# A nanobody against a fungal carbonic anhydrase

The target is a carbonic anhydrase from Leotiomyceta: MAKALQASRAGTVVISCSDPRLNPYQVLGIDPNLRATMVRNAGGRVNEDVIKTLTVLQTIASPGTIAVMHHTDCGLTHVHDDDVKKALIKIAPEKEEAISSMKFGEIKNSVREDLELLRASPYINKDTQIVGLKYDINTGELSVVEERKSEL

The starting binder is a 121-residue nanobody: QVQLVESGGGLVQAGGSLRLSCAASGFTSGTSTTHWYRQAPGKEREWVAAIQSRNGITHYADSVKGRFTISRDNAKNTVYLQMNSLKPEDTAVYYCNVIHISGGGNLYVYWGQGTQVTVSS

Folding the sequences together gives this model.
Amino acid sequence: MAKALQASRAGTVVISCSDPRLNPYQVLGIDPNLRATMVRNAGGRVNEDVIKTLTVLQTIASPGTIAVMHHTDCGLTHVHDDDVKKALIKIAPEKEEAISSMKFGEIKNSVREDLELLRASPYINKDTQIVGLKYDINTGELSVVEERKSEL
Amino acid sequence: QVQLVESGGGLVQAGGSLRLSCAASGFTSGTSTTHWYRQAPGKEREWVAAIQSRNGITHYADSVKGRFTISRDNAKNTVYLQMNSLKPEDTAVYYCNVIHISGGGNLYVYWGQGTQVTVSS
Repeated sequence: MAKALQASRAGTVVISCSDPRLNPYQVLGIDPNLRATMVRNAGGRVNEDVIKTLTVLQTIASPGTIAVMHHTDCGLTHVHDDDVKKALIKIAPEKEEAISSMKFGEIKNSVREDLELLRASPYINKDTQIVGLKYDINTGELSVVEERKSEL
Repeated sequence: QVQLVESGGGLVQAGGSLRLSCAASGFTSGTSTTHWYRQAPGKEREWVAAIQSRNGITHYADSVKGRFTISRDNAKNTVYLQMNSLKPEDTAVYYCNVIHISGGGNLYVYWGQGTQVTVSS
């Protein structure tokens, strides 16, 4: 018998990397008429800004599913603060002191770590289904890393 | 309620062919991505092939490229895996996996129960 993950609410939010080679609509085969929201950043990471976006979406749309999708061979996951700062200083050398104090953080993490952040957050509805996806950008494999129904 | 029914497995001699089917029922409007996986005894599950229902794009693992063809009959909501030039190394339980996004925008993940493929030398 096929196992099913059922959302208790309408719509899906997909968190994925900003890598221009990745088209989440195409990867997931999403019909333009489907109710899906794409949240994209460097690395497809669950951070404080993503949590804020999700809380706004919960107020407006009440999504039933949050999917975290990480892809392989993402160059954005290997960027260090110093590399970013060196590039910024070339662009805006007069801002060197301000740039030196910036923090960009490590980008690479596992899908499971991001799922745990969502589950631990007191701001994410407990009824929301959380799904972890991994996409191999070189082969086209899309796999489920972890899926759970929200606890009652 | 959605069900996946795999079929087409069996015993075949090396060099032979089989066609596996993954029939989905209970889907409403929406889109899906279907994957075939296989697992031999004592080995980890291995990805084999994928097809997108909306755009028809296909992908294959290197180990099966040129020998296996994944296809979809949209009218029947069925995905096929045509397996040609079978080798003893292809012996495994084959599973279909469907990631479906419904017309309402909800994402669902389904697994079939598996169908046995045995290739004798």

The site takes in a short target helix at Gln26 to Leu28, the loop after it, and several strands, including one through Leu142. The nanobody's CDR1 and CDR2 reach both the helix region and the stretch around Leu142, framework residues lie by target Thr139 to Leu142, and CDR3 extends across the strands toward target Thr12. Numbering is sequential along each chain and follows no antibody scheme.

All structures and binding outcomes here are computed predictions, and none has been measured. Each candidate is compared with the baseline, the best design up to that point.

## The CDR3 tip, the Leu142 strand and the Asp31 loop

The first candidate, Gly104Arg/Gly105Arg, ranks worse. In the baseline, binder Gly104 only grazes target Ala10, Gly11 and Arg35, while the Gly105 backbone hydrogen-bonds with target Thr12. The variant cannot be placed reliably. Arginines may restrict a turn that glycines make easily, or sit poorly near target Arg35, but the two edits cannot be separated.

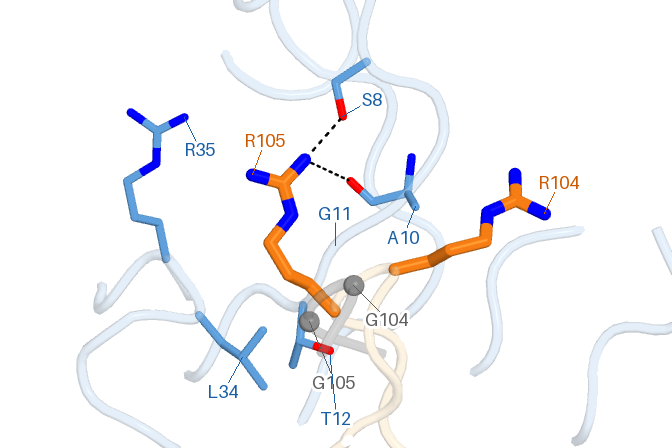
Gly104Arg/Gly105Arg near target Ala10, Gly11, Thr12 and Arg35, with old side chains in gray, new ones in orange and target residues in blue. Only one of the repeated predictions is pictured each time, with dashes for its possible hydrogen bonds; the text counts only contacts that most of the models share.

Ile99Arg ranks far worse. The CDR3 isoleucine rests against target Leu142 and Val144, and with arginine the model finds no convincing complex. A long, charged side chain is probably a poor match for this nonpolar patch.

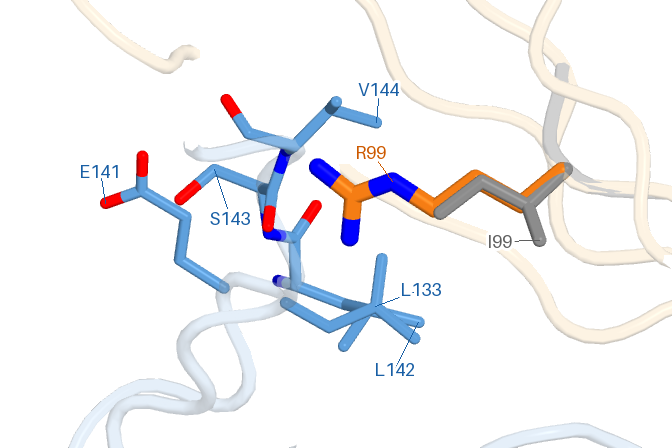
Ile99Arg, laid onto the earlier design's pose, beside target Leu133, Leu142 and Val144.

In CDR2, Arg54Ser also ranks worse. The arginine lies against target Asp31 and forms a salt bridge with it. Serine's position is uncertain, but it is short and neutral, so loss of the charge pair is a likely cause.

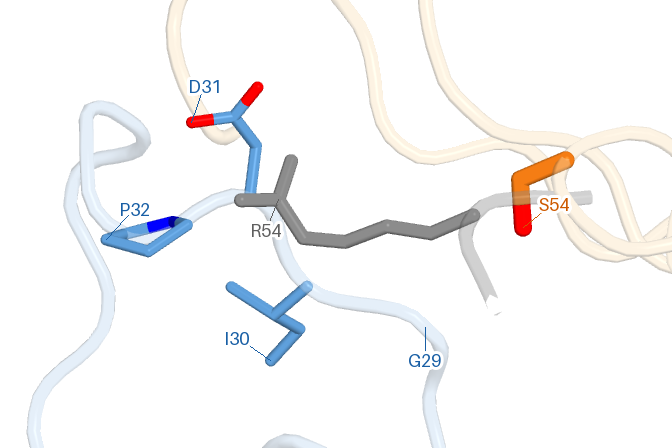
Arg54Ser beside the target loop from Gly29 to Pro32.

With His35Tyr in CDR1, the design ranks far worse. The histidine touches target Leu142 and hydrogen-bonds to its backbone. No dependable pose emerges for tyrosine, whose hydroxyl lies farther out than histidine's ring nitrogens and may be unable to make that bond without displacing the strand.

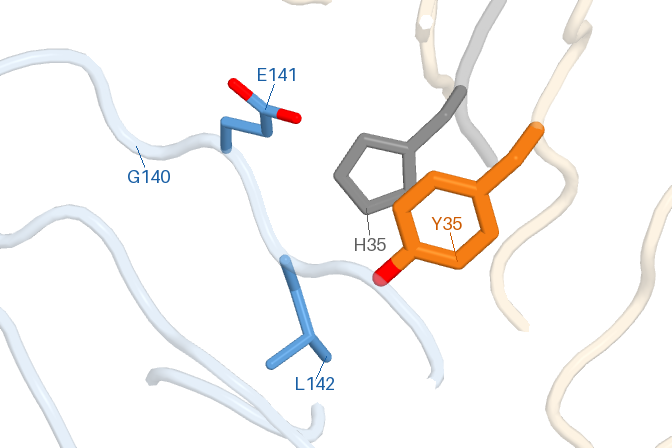
His35Tyr next to target Gly140, Glu141 and Leu142.

## CDR2 and the flanks of CDR3

Arg54Gly/Tyr108Arg ranks worse, and its docking is unresolved. Glycine removes the side chain that pairs with target Asp31, while binder Tyr108 has no consistent target contact to lose. The result agrees with the serine candidate, although the new Arg108 may contribute too.

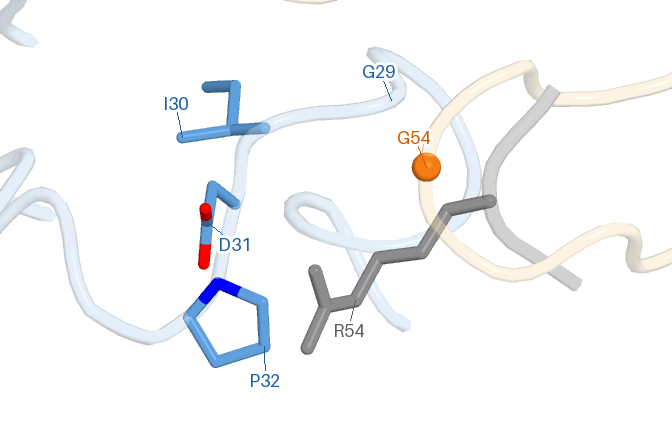
Arg54Gly facing target Gly29, Ile30, Asp31 and Pro32.

The pair Val109Leu/Tyr110Ile ranks worse. Binder Val109 sits against target Val144 and Glu147, whereas Tyr110 makes no lasting contact. The variant's placement is uncertain, and the contacts do not explain the decline.

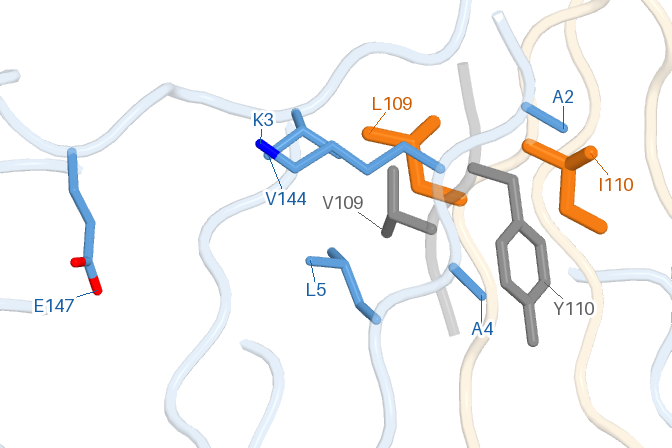
Val109Leu/Tyr110Ile with target Val144, Glu147 and Ala2 to Leu5.

Ala50Tyr/Leu107Trp likewise ranks worse. Binder Ala50 does not steadily engage the target, but Leu107 nestles against target Thr12, Thr65 and Val131, with its backbone hydrogen-bonded to Thr12. Both edits add large rings, so crowding is plausible, though without a trustworthy structure neither can be singled out.

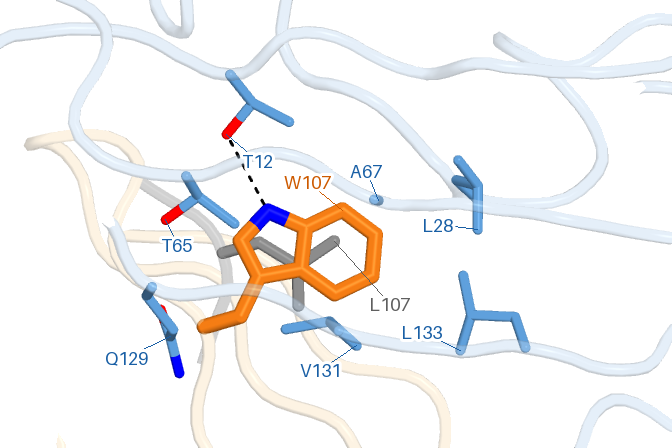
Leu107Trp among target Thr12, Thr65, Gln129 and Val131.

Ile99Trp ranks far worse. Tryptophan keeps a largely nonpolar side chain where isoleucine meets target Leu142 and Val144, yet no clear binding mode results. Hydrophobicity alone seems insufficient, and the broad indole may simply not fit.

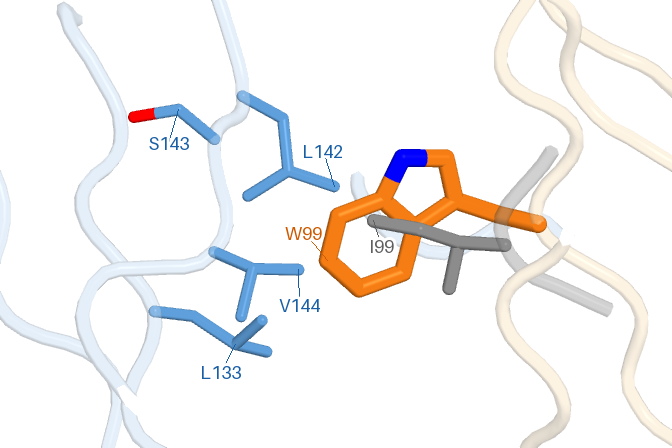
Ile99Trp by target Leu133, Leu142, Ser143 and Val144.

The candidate carrying His59Phe/Tyr110Phe ranks far worse and cannot be docked with confidence. Binder His59 hydrogen-bonds to the backbone of target Thr139 and leans on Gly140, while Tyr110 has no regular partner on the target. Phenylalanine cannot make histidine's bond, which makes position 59 the likelier cause, but that edit is not tested alone.

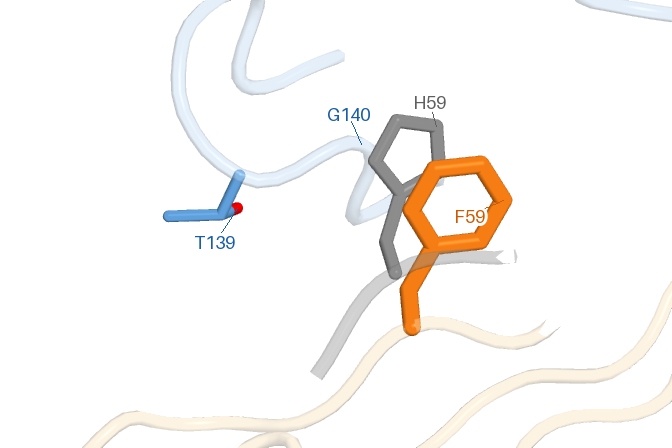
His59Phe against target Thr139 and Gly140.

Ile99Leu/Leu107Ile ranks worse. Binder Ile99 contacts target Leu142 and Val144, and Leu107 contacts Thr12, Thr65 and Val131; the arrangement after the swap is uncertain. These edits preserve size and hydrophobicity while moving a branch point, which suggests that shape matters at one or both positions.

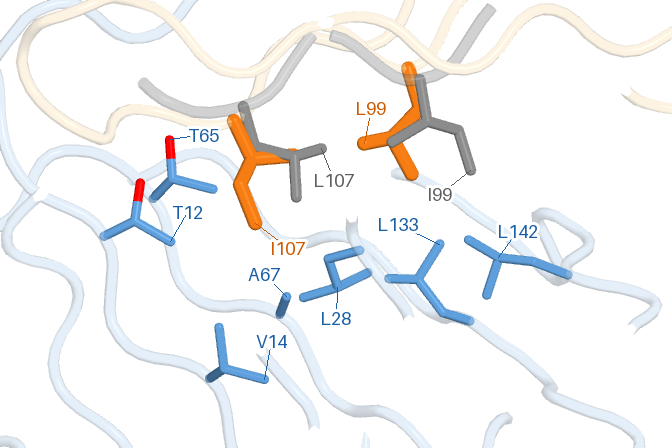
Ile99Leu/Leu107Ile with target Thr12, Leu28, Thr65, Leu133 and Leu142.

## Around the helix and across the sheet

Thr33Asn, in CDR1, ranks better. The threonine only brushes target Val27 and Leu28, whereas asparagine hydrogen-bonds to the Leu28 backbone. Its amide reaches farther than threonine's hydroxyl, which probably turns a glancing contact into a specific one. Asn33 is carried forward in the new baseline.

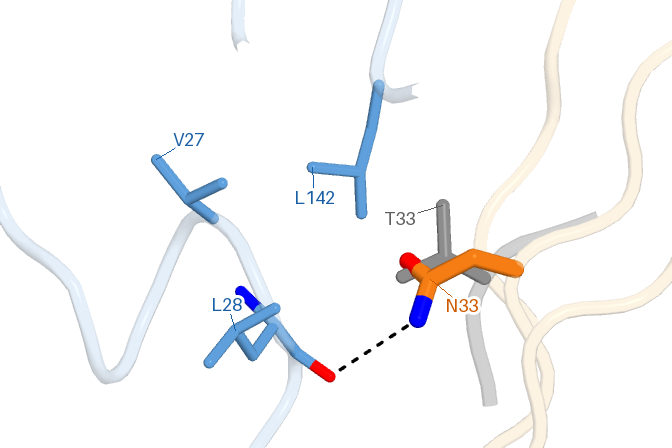
Thr33Asn near target Val27, Leu28 and Leu142.

On that background, Leu107Ile ranks far worse. In this baseline the leucine lies against target Thr65 and Val131, and its backbone bonds to Gln129. The isoleucine variant has no reliable placement. Branching closer to the backbone may be awkward for the loop in this particular sequence, but the contacts do not settle the cause.

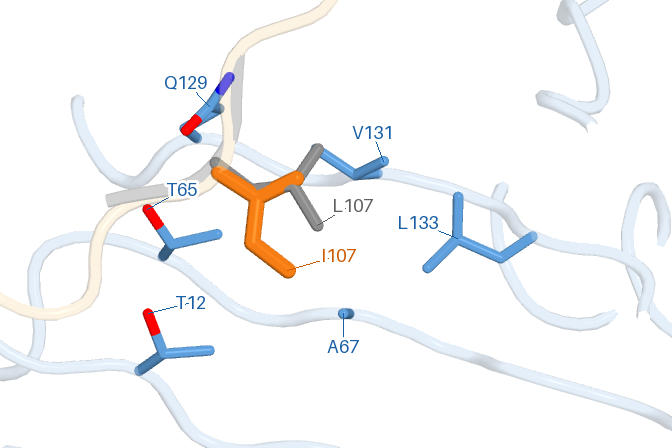
Leu107Ile beside target Thr65, Ala67, Gln129 and Val131.

Arg54Phe ranks worse. The ring keeps arginine's contacts with target Gly29 and Asp31 and reaches Pro32 as well, but the salt bridge is gone. Serine, glycine and phenylalanine all lack the charge, so the simplest reading is that extra packing cannot replace the pairing with Asp31.

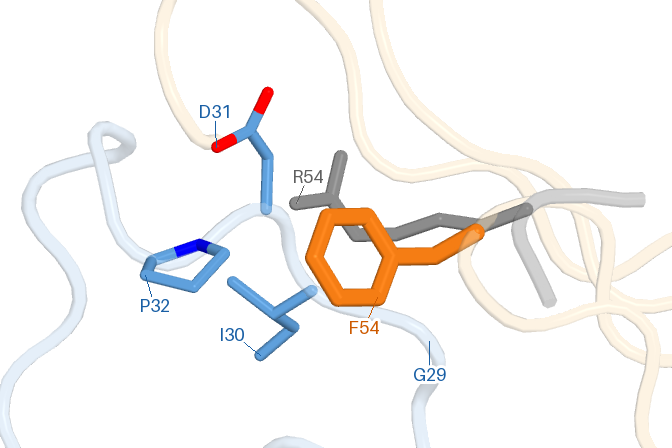
Arg54Phe alongside target Gly29, Asp31 and Pro32.

## Along CDR3

Ile99Val ranks far worse. Valine is just one carbon smaller than the isoleucine that covers target Leu142 and Val144, yet the complex is no longer well defined. It may leave a gap. Together with the arginine, tryptophan and leucine candidates, this points to a close fit for isoleucine.

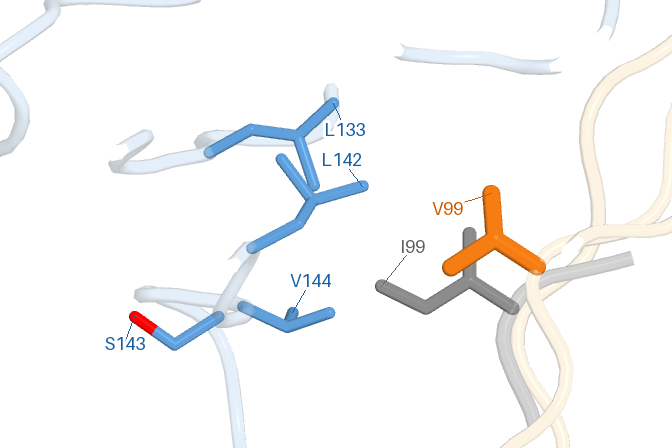
Ile99Val opposite target Leu133, Leu142, Ser143 and Val144.

Gly104Asn/Leu107Ile ranks better. Binder Asn104 keeps the backbone hydrogen bond that glycine makes with target Gly11 in this baseline, and adds contact with Ala10. Ile107 retains Thr65 and the backbone bond to Gln129, though in this model it loses Val131.

Because Leu107Ile alone ranks far worse against the same baseline, Asn104 makes the difference between the two candidates. Asparagine tolerates many turn conformations and may steady the loop enough to accommodate isoleucine. It is never tested with Leu107, so whether isoleucine helps is unknown. Both edits join the baseline.

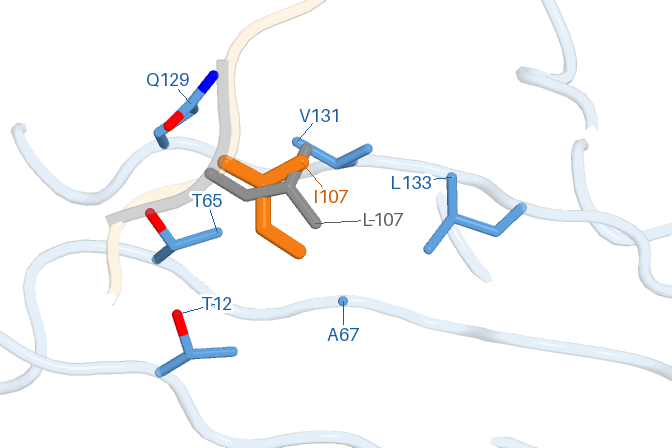
Leu107Ile with target Thr12, Thr65, Gln129 and Val131.

Val109Asn ranks better and is kept. Like valine, the asparagine rests on target Val144, and it adds a hydrogen bond to Glu146. An amide seems well suited to this border between nonpolar and acidic residues. Elsewhere, binder Tyr37 gains contact with target Glu141 and the Gly105 backbone bonds to target Thr65, so a small resettling of the interface may share in the benefit.

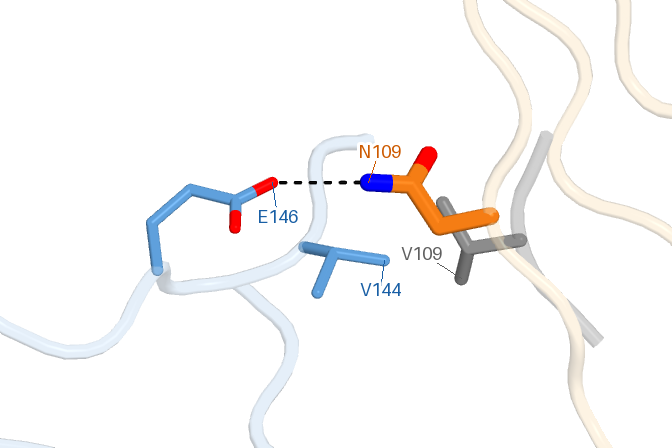
Val109Asn next to target Val144 and Glu146.

## The whole interface

The best design overall carries Thr33Asn/Gly104Asn/Leu107Ile/Val109Asn. It ranks far better than the start, and its interface is predicted with confidence.

Its sequence is: QVQLVESGGGLVQAGGSLRLSCAASGFTSGTSNTHWYRQAPGKEREWVAAIQSRNGITHYADSVKGRFTISRDNAKNTVYLQMNSLKPEDTAVYYCNVIHISGNGNIYNYWGQGTQVTVSS

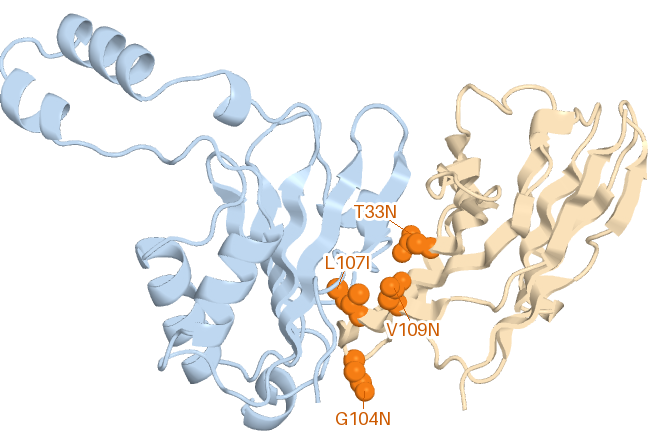
The whole final complex, with the target in pale blue, the binder in pale orange and side chains that differ from the start as orange spheres.

The predictions favor a closely fitted nonpolar center, with binder Ile99 on target Leu142 to Val144. Around it they favor compact polar side chains that reach the target's backbone: Asn33 to Leu28, His35 to Leu142 and, on less direct evidence, His59 to Thr139. Target Asp31 appears to want a positive partner, supplied by binder Arg54. Binder Thr31, Tyr37, Trp47 and Gln52 also contribute contacts, but are never varied.

In CDR3, the predictions favor Asn109 where target Val144 meets Glu146, and an aliphatic residue at binder position 107 against target Thr65 and Val131, with isoleucine supported only alongside Asn104. Binder Gly105 keeps its backbone bonded to target Thr12 and Thr65.

They argue against changing the size or charge of Ile99, enlarging His35 to tyrosine, or neutralizing Arg54. Paired arginines at the CDR3 tip and the combinations that introduce new aromatic side chains also fare poorly. The modelled gains come from modest edits that add a hydrogen bond or a small contact while leaving the center intact.